The target was a regulator protein from Gammaproteobacteria, possibly a single domain of it. The site considered here was a surface of helices and loops bearing both charged and nonpolar side chains, and the binder was an antibody Fv. All structures and binding effects described below came from computation, and none was measured.

Target sequence: MKNDIGQRLREERERLGLSQVAMSDIGGVKKLTQLRYEKGDSFPDAAYLSALSRFGLDVQYVVLGIHSPENL

Starting binder: VH: QVQLVQSGAEVKKPGASVKVSCKASGYTYTRDYISWVRQAPGQGIEWMGWIIINNGITNYAQKVQGRVTMTTDRSTSTAYMDLRSLRSDDTAVYYCARLDDYPRYDGNPNSRRVVWGQGTTVTVSS VL: DVVMTQSPLSLPVTLGQPASISCRSSQSVVNSDGYIQLNWFQQRPGQSPRRLIYKTSNRDSGVPDRFSGSGSGTDFTLKISRVEAEDVGFYYCMQRQDFLATFGGGTKVEIK

Here is the predicted structure of the unmutated complex.
Amino acid sequence: MKNDIGQRLREERERLGLSQVAMSDIGGVKKLTQLRYEKGDSFPDAAYLSALSRFGLDVQYVVLGIHSPENL
Amino acid sequence: QVQLVQSGAEVKKPGASVKVSCKASGYTYTRDYISWVRQAPGQGIEWMGWIIINNGITNYAQKVQGRVTMTTDRSTSTAYMDLRSLRSDDTAVYYCARLDDYPRYDGNPNSRRVVWGQGTTVTVSS
Amino acid sequence: DVVMTQSPLSLPVTLGQPASISCRSSQSVVNSDGYIQLNWFQQRPGQSPRRLIYKTSNRDSGVPDRFSGSGSGTDFTLKISRVEAEDVGFYYCMQRQDFLATFGGGTKVEIK
Repeated sequence: MKNDIGQRLREERERLGLSQVAMSDIGGVKKLTQLRYEKGDSFPDAAYLSALSRFGLDVQYVVLGIHSPENL
Repeated sequence: QVQLVQSGAEVKKPGASVKVSCKASGYTYTRDYISWVRQAPGQGIEWMGWIIINNGITNYAQKVQGRVTMTTDRSTSTAYMDLRSLRSDDTAVYYCARLDDYPRYDGNPNSRRVVWGQGTTVTVSS
Repeated sequence: DVVMTQSPLSLPVTLGQPASISCRSSQSVVNSDGYIQLNWFQQRPGQSPRRLIYKTSNRDSGVPDRFSGSGSGTDFTLKISRVEAEDVGFYYCMQRQDFLATFGGGTKVEIK
């Protein structure tokens, strides 16, 4: 669901200790776009998710609501 | 339970370098940050930086920028902190820590805990 | 950089009495989107620190309810409602934002 993705994106941003400005900079979008993503008004694209995954974003959780498994 | 186990104490002379290891046991959340801090005798805690185990991306505190290198060995779930050009004021207990500190909504109460290593004493003396 | 200033530096307390520790930041740790990552850690003598409080006022798992956190902006407080012998040690506030972390200078709590 749109709202669920936005909410989980905000959860992950808070887990990572990032402001909306910092996360939007990593993701290559404006702060207003970041705000829309977190509200569920639009969706992050693959480039955004790929960039954030390098900085610890759990893409599977954001998109699917299922936490990624731990690698041992 | 996740534990962080650090290498043993070191005694060094000024100008030398030290490499402290930090092995995660139990389980590793590979997207998590491993932070490094230090605590000089009788002093507070100073943050040195962090590294992401999965891909080796680092961020260093400005005070130690240029003298520190943090690395990982993903296959052994071990993080390393290498501090070069040691000075007497680098004498401290060095800690690694997992400071991803918010509970996740996955229903597992243990999935997102703050964890500290036991500390590694580094003494730099002439 | 953000500077975190704690007071008092030393806090002798009587068992069973309340204790209060203050932490002040040089800049607001609440950014324009309302985000706050202010934490409190306890370090007992000879031990690694452990987290007590996250996000200003949330107790971590297993932390007794005699510990509470409050504050906003630049001013934050950790309170112990009734000090017990096991509460001896150092207490640190920490803020984390945008890949940076800053600890306060610490407050030593001891029984008088």

The helical part of the site comprised E11 to L16, Q20 to A22, I26, K31, R54, F55 and Y61, and its loops contributed G17 to S19, G56 to D58, H67, S68 and E70. Binder residues carry the prefix H: for the heavy chain or L: for the light chain, whereas target residues have no prefix. Numbering is sequential along each chain and follows no antibody scheme. Each mutant was made from the running best and compared with it, beginning with the starting design, which could not be placed reliably on the target.

The first mutant changed D to G at position L:33 in CDR-L1, removing an acidic side chain that had no assignable partner. In this variant, predicted recognition of the target was poorer. Glycine allows a loop more freedom, but the placement remained uncertain and no contact explained the result.

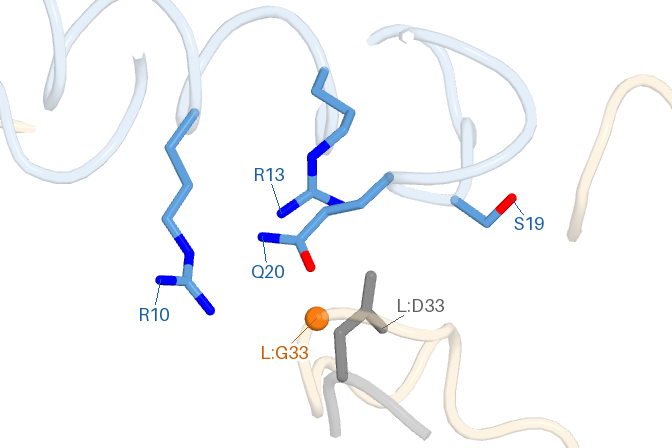
D to G at position L:33 near target R10, R13, S19 and Q20, with the old side chain in gray, the new one in orange and target residues in blue. The close-ups each come from a single predicted structure, whose polar contacts are dashed; a bond that most other predictions lack is treated as absent in the text.

The next mutation, F to Y at position L:99, added a hydroxyl to a CDR-L3 ring whose contacts were unknown. Introducing it lowered predicted binding. The mutant also lacked a dependable orientation, so the surroundings of the hydroxyl could not be judged.

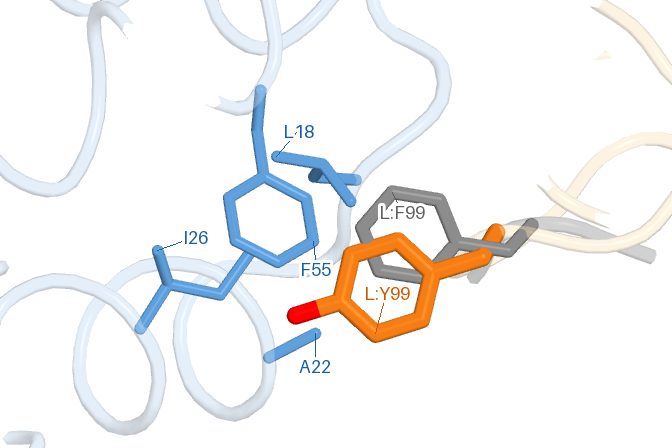
F to Y at position L:99, shown with target L18, A22, I26 and F55.

Y to L at position L:35 in CDR-L1 was combined with D to S at position L:98 in CDR-L3, where neither original residue had an established contact. For modelled binding, the pair was detrimental. An aromatic ring and a negative charge were removed together, and their effects could not be separated.

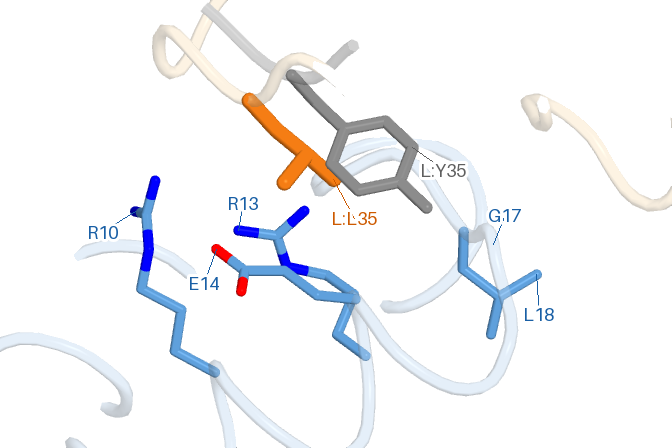
Y to L at position L:35, shown with target R10, R13, E14, G17 and L18.

In the heavy chain, I to E at position H:52 in CDR-H2 accompanied Y to L at position H:102 in CDR-H3. The partners of both original residues were undefined. Recognition was computed to be poorer in this variant. It exchanged a nonpolar side chain for an acid and a ring for an aliphatic group, but offered no trustworthy interface in which to assess either change.

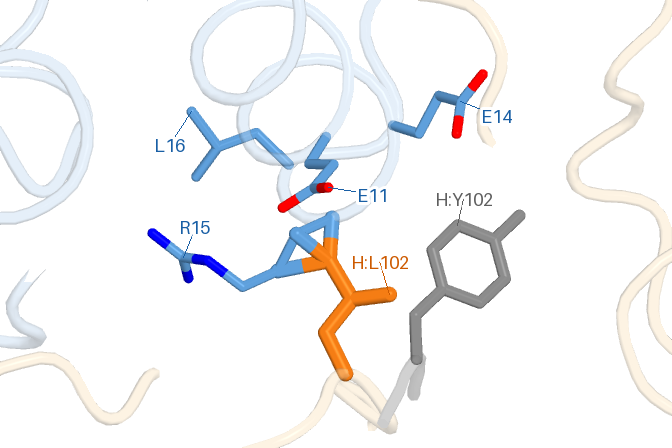
Y to L at position H:102, shown with target E11, E14, R15 and L16.

The same unplaced tyrosine was then changed alone, Y to N at position H:102. Introducing this small amide left predicted binding about the same, and the mutation was not retained. With the complex still unresolved, the tolerance said little about what the ring might do in a bound state.

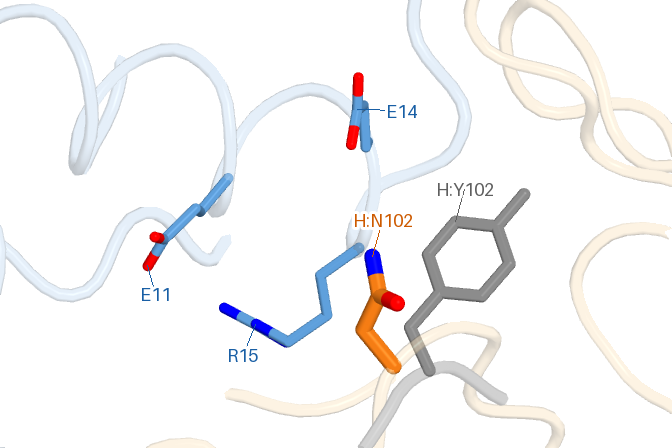
Y to N at position H:102, shown with target E11, E14 and R15.

Another mutant paired D to Q at position H:106 in CDR-H3 with Y to T at position L:35, again at residues without known partners. The combination was detrimental to predicted binding. Both replacements were polar and uncharged, and neither had contacts that could account for the decline.

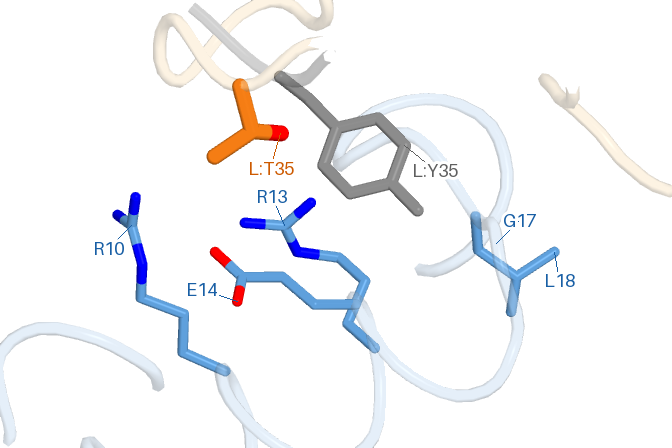
Y to T at position L:35, shown with target R10, R13, E14, G17 and L18.

D to T at position L:98 replaced the unassigned CDR-L3 carboxylate with a branched, hydroxyl-bearing side chain. Modelled recognition was poorer. As a single mutation, it suggested a preference for aspartate over threonine here, although no structural reason could be given.

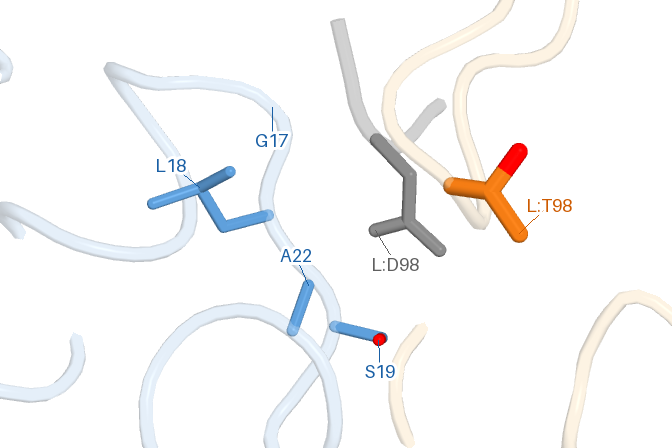
D to T at position L:98, shown with target G17, L18, S19 and A22.

R to Y at position H:31 in CDR-H1 was made together with Y to Q at position L:35; what the original residues touched was uncertain. Introducing the two lowered the expected binding. The heavy chain lost a positive charge and the light chain a ring, but the binding geometry stayed too doubtful to implicate either.

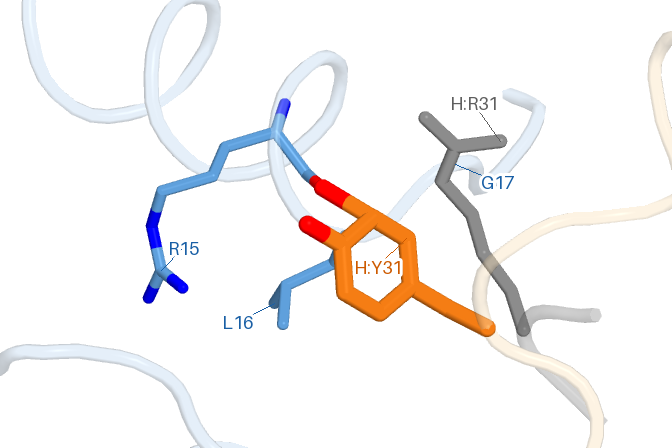
R to Y at position H:31 with target R15, L16 and G17, the old binder being overlaid on the new pose.

Two aromatic residues without defined contacts were replaced next, through Y to L at position H:33 in CDR-H1 and F to L at position L:99. For computed binding, this was detrimental. Leucine preserves nonpolar character without the flat face of a ring, though no reliable complex showed whether that difference mattered.

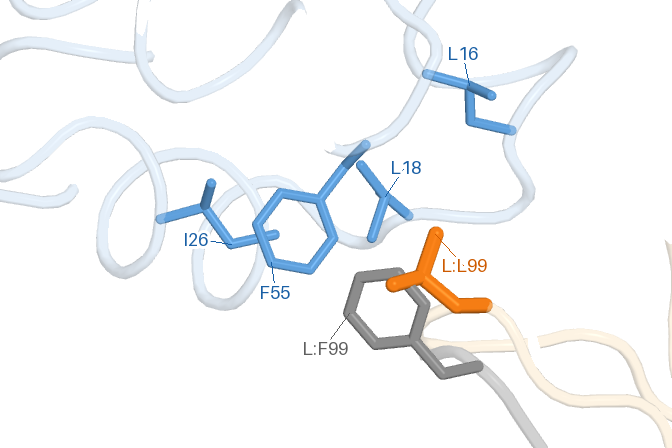
F to L at position L:99, shown with target L16, L18, I26 and F55.

D to Q at position L:98 and F to L at position L:99 altered adjacent CDR-L3 residues, both still without identified partners. In the double variant, predicted recognition was poorer. No interface emerged to explain this, and the starting design remained the running best.

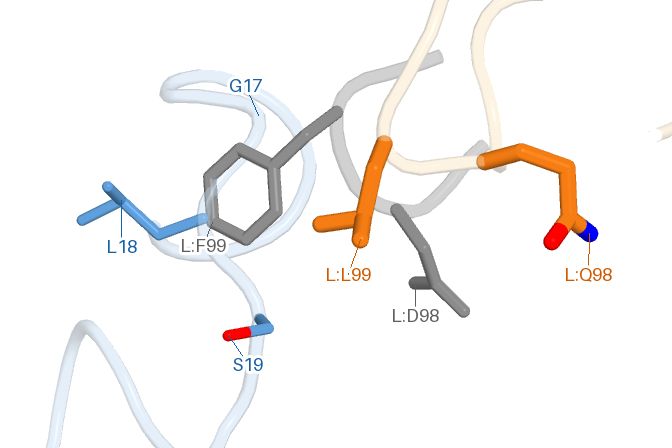
D to Q at position L:98 and F to L at position L:99 with target G17, L18 and S19, the old binder being overlaid on the new pose.

S to Y at position H:111 in CDR-H3 and N to F at position L:31 in CDR-L1 put aromatic rings in place of small polar residues of unknown contact. Introducing them raised predicted binding, and the mutant became the running best. The binder now adopted a credible position, with L:F31 lying against the G17, L18 and S19 loop, whereas H:Y111 made no consistent contact with the target. A ring could plausibly cover the surface left accessible by a glycine. However, neither mutation was tested alone, and H:Y111 might have acted through the shape of its loop.

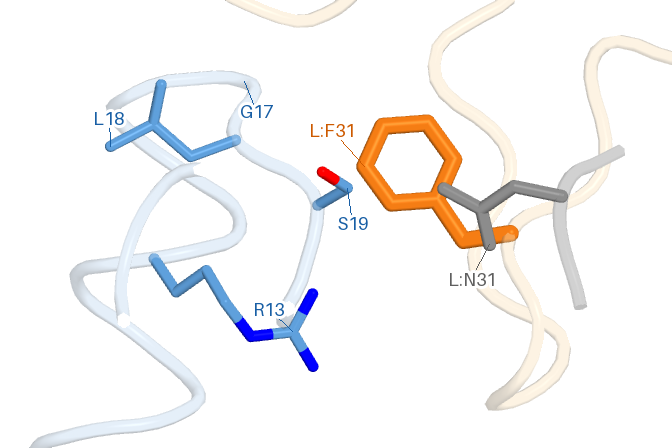
N to F at position L:31, shown with target R13, G17, L18 and S19.

On that background, R to N at position H:104 and R to H at position H:112 were made in CDR-H3. H:R104 had rested against H67 and hydrogen-bonded to it, while H:R112 had sat near the similarly charged R15. The pair was detrimental to modelled binding and was discarded. The mutant no longer had a dependable placement. The shorter asparagine may have been unable to reach H67, outweighing any relief of repulsion at R15, but the two effects were not isolated.

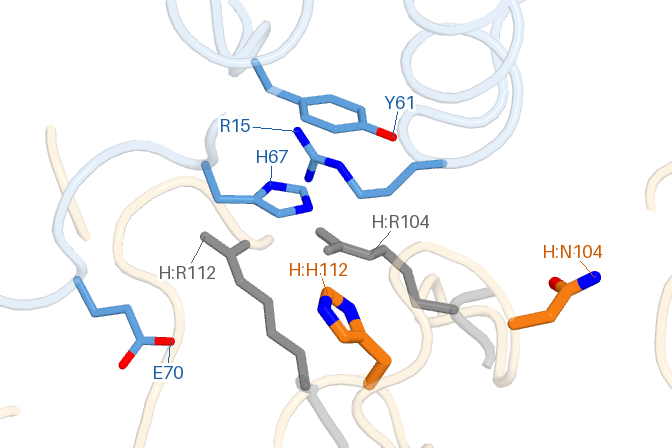
R to N at position H:104 and R to H at position H:112, shown with target R15, Y61, H67 and E70.

S to D at position L:32 changed a CDR-L1 residue that had only grazed Q20 and K31. Predicted recognition was better in this variant, which became the running best. The aspartate fitted against S19, Q20 and K31, formed a salt bridge with K31, and hydrogen-bonded to the backbone of Q20 and V21. These last residues lie at the start of a helix, where exposed backbone NH groups commonly welcome a carboxylate. The gain therefore probably came from a short acid satisfying both the helix end and the nearby lysine.

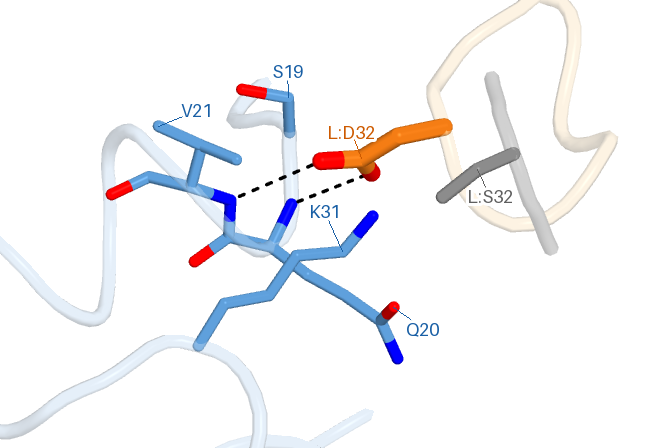
S to D at position L:32, shown with target S19, Q20, V21 and K31.

I to E at position H:57 placed an acid in CDR-H2, where isoleucine had leaned on R54 and F55. Introducing it lowered computed binding, and it was not kept. The glutamate still touched F55 but lost the contact with R54, forming no salt bridge to it. Elsewhere, H:R98 gained a salt bridge with E70 and L:D32 lost its packing against S19. The position likely favored a nonpolar group against the F55 ring and the hydrocarbon stem of R54, despite that arginine's charge.

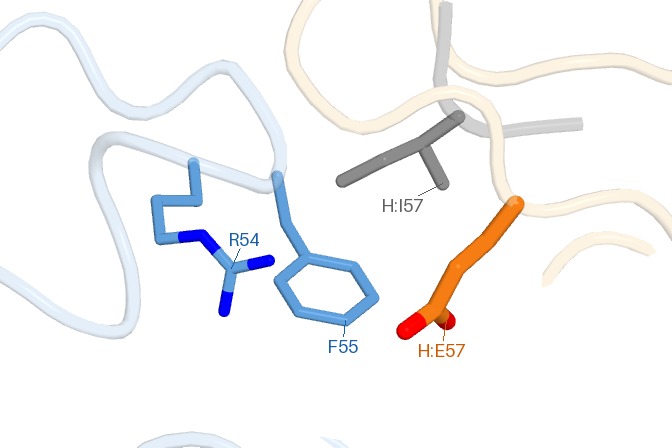
I to E at position H:57, shown with target R54 and F55.

I to W at position H:57 was then combined with D to M at position L:32. The isoleucine had contacted R54 and F55, and the aspartate had engaged K31 and the S19 to V21 segment. For predicted binding, the combination was strongly detrimental, and the running best was unchanged. The binder could no longer be positioned with confidence. Methionine could not reproduce the carboxylate's salt bridge or strong hydrogen bonds, and tryptophan may have been too bulky, although the share of each was unknown.

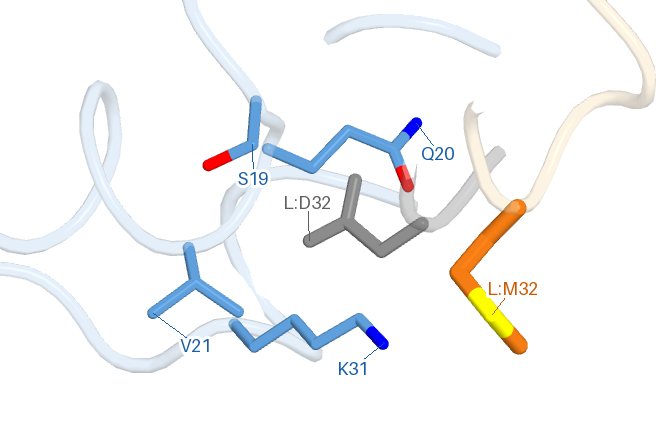
D to M at position L:32, shown with target S19, Q20, V21 and K31.

Y to H at position H:33 was paired with Y to H at position L:35. H:Y33 had contacted L16 and F55 and hydrogen-bonded to the F55 backbone, while L:Y35 had lain against E14 and hydrogen-bonded to its backbone. Modelled recognition was far better, and both mutations were carried forward. H:H33 kept the backbone bond to F55 without the former packing, and L:H35 kept the packing on E14 without the bond. An unfavorable approach of L:D33 to the target's E38 also disappeared. Smaller polar rings may have let the binder settle more comfortably, but the contacts did not explain so large a gain, and neither histidine could be credited alone.

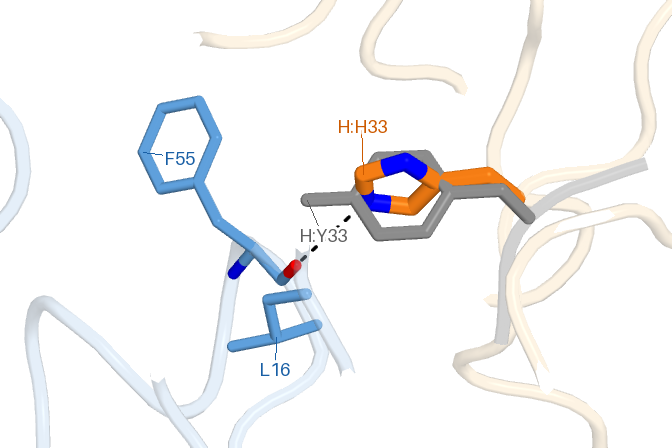
Y to H at position H:33, shown with target L16 and F55.

This double-histidine mutant was the best design overall, with a confidently modelled interface and much better predicted binding than the start. It carried Y to H at position H:33, S to Y at position H:111, N to F at position L:31, S to D at position L:32 and Y to H at position L:35.

Final binder: VH: QVQLVQSGAEVKKPGASVKVSCKASGYTYTRDHISWVRQAPGQGIEWMGWIIINNGITNYAQKVQGRVTMTTDRSTSTAYMDLRSLRSDDTAVYYCARLDDYPRYDGNPNYRRVVWGQGTTVTVSS VL: DVVMTQSPLSLPVTLGQPASISCRSSQSVVFDDGHIQLNWFQQRPGQSPRRLIYKTSNRDSGVPDRFSGSGSGTDFTLKISRVEAEDVGFYYCMQRQDFLATFGGGTKVEIK

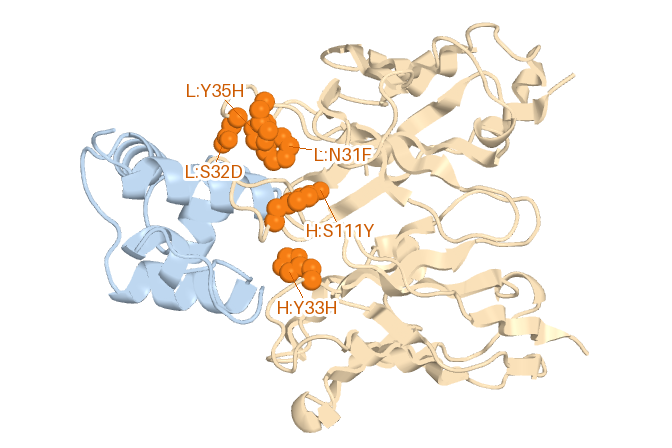
The whole final complex, with the target in pale blue, the binder in pale orange and side chains that differ from the start as orange spheres.

Taken together, the predictions favored a short acid at L:32, facing K31 and the backbone of Q20 and V21, next to an aromatic ring at L:31 over the G17 to S19 loop. In the final model, L:D98 hydrogen-bonded to G17 and S19. The nonpolar patch around F55 took hydrophobic side chains: L:F99 covered L18, I26 and F55, while H:I52 and H:I57 also met F55. Histidines at H:33 and L:35 were favored as a pair, at the F55 backbone and E14 respectively.

Complementary charges surrounded these contacts, pairing H:R31 with E70, H:R104 with E12, L:D33 with R13 and L:K55 with E14, although these salt bridges were not individually tested in the final complex. Like charges remained close where H:R104 and H:R112 approached R15 and where L:D33 approached E14. The predictions argued against replacing those arginines together with asparagine and histidine, against an acid at H:57, and against combining tryptophan there with methionine at L:32. More tentatively, because the evidence came from unresolved complexes, they also disfavored glycine at L:33, threonine at L:98 and tyrosine at L:99.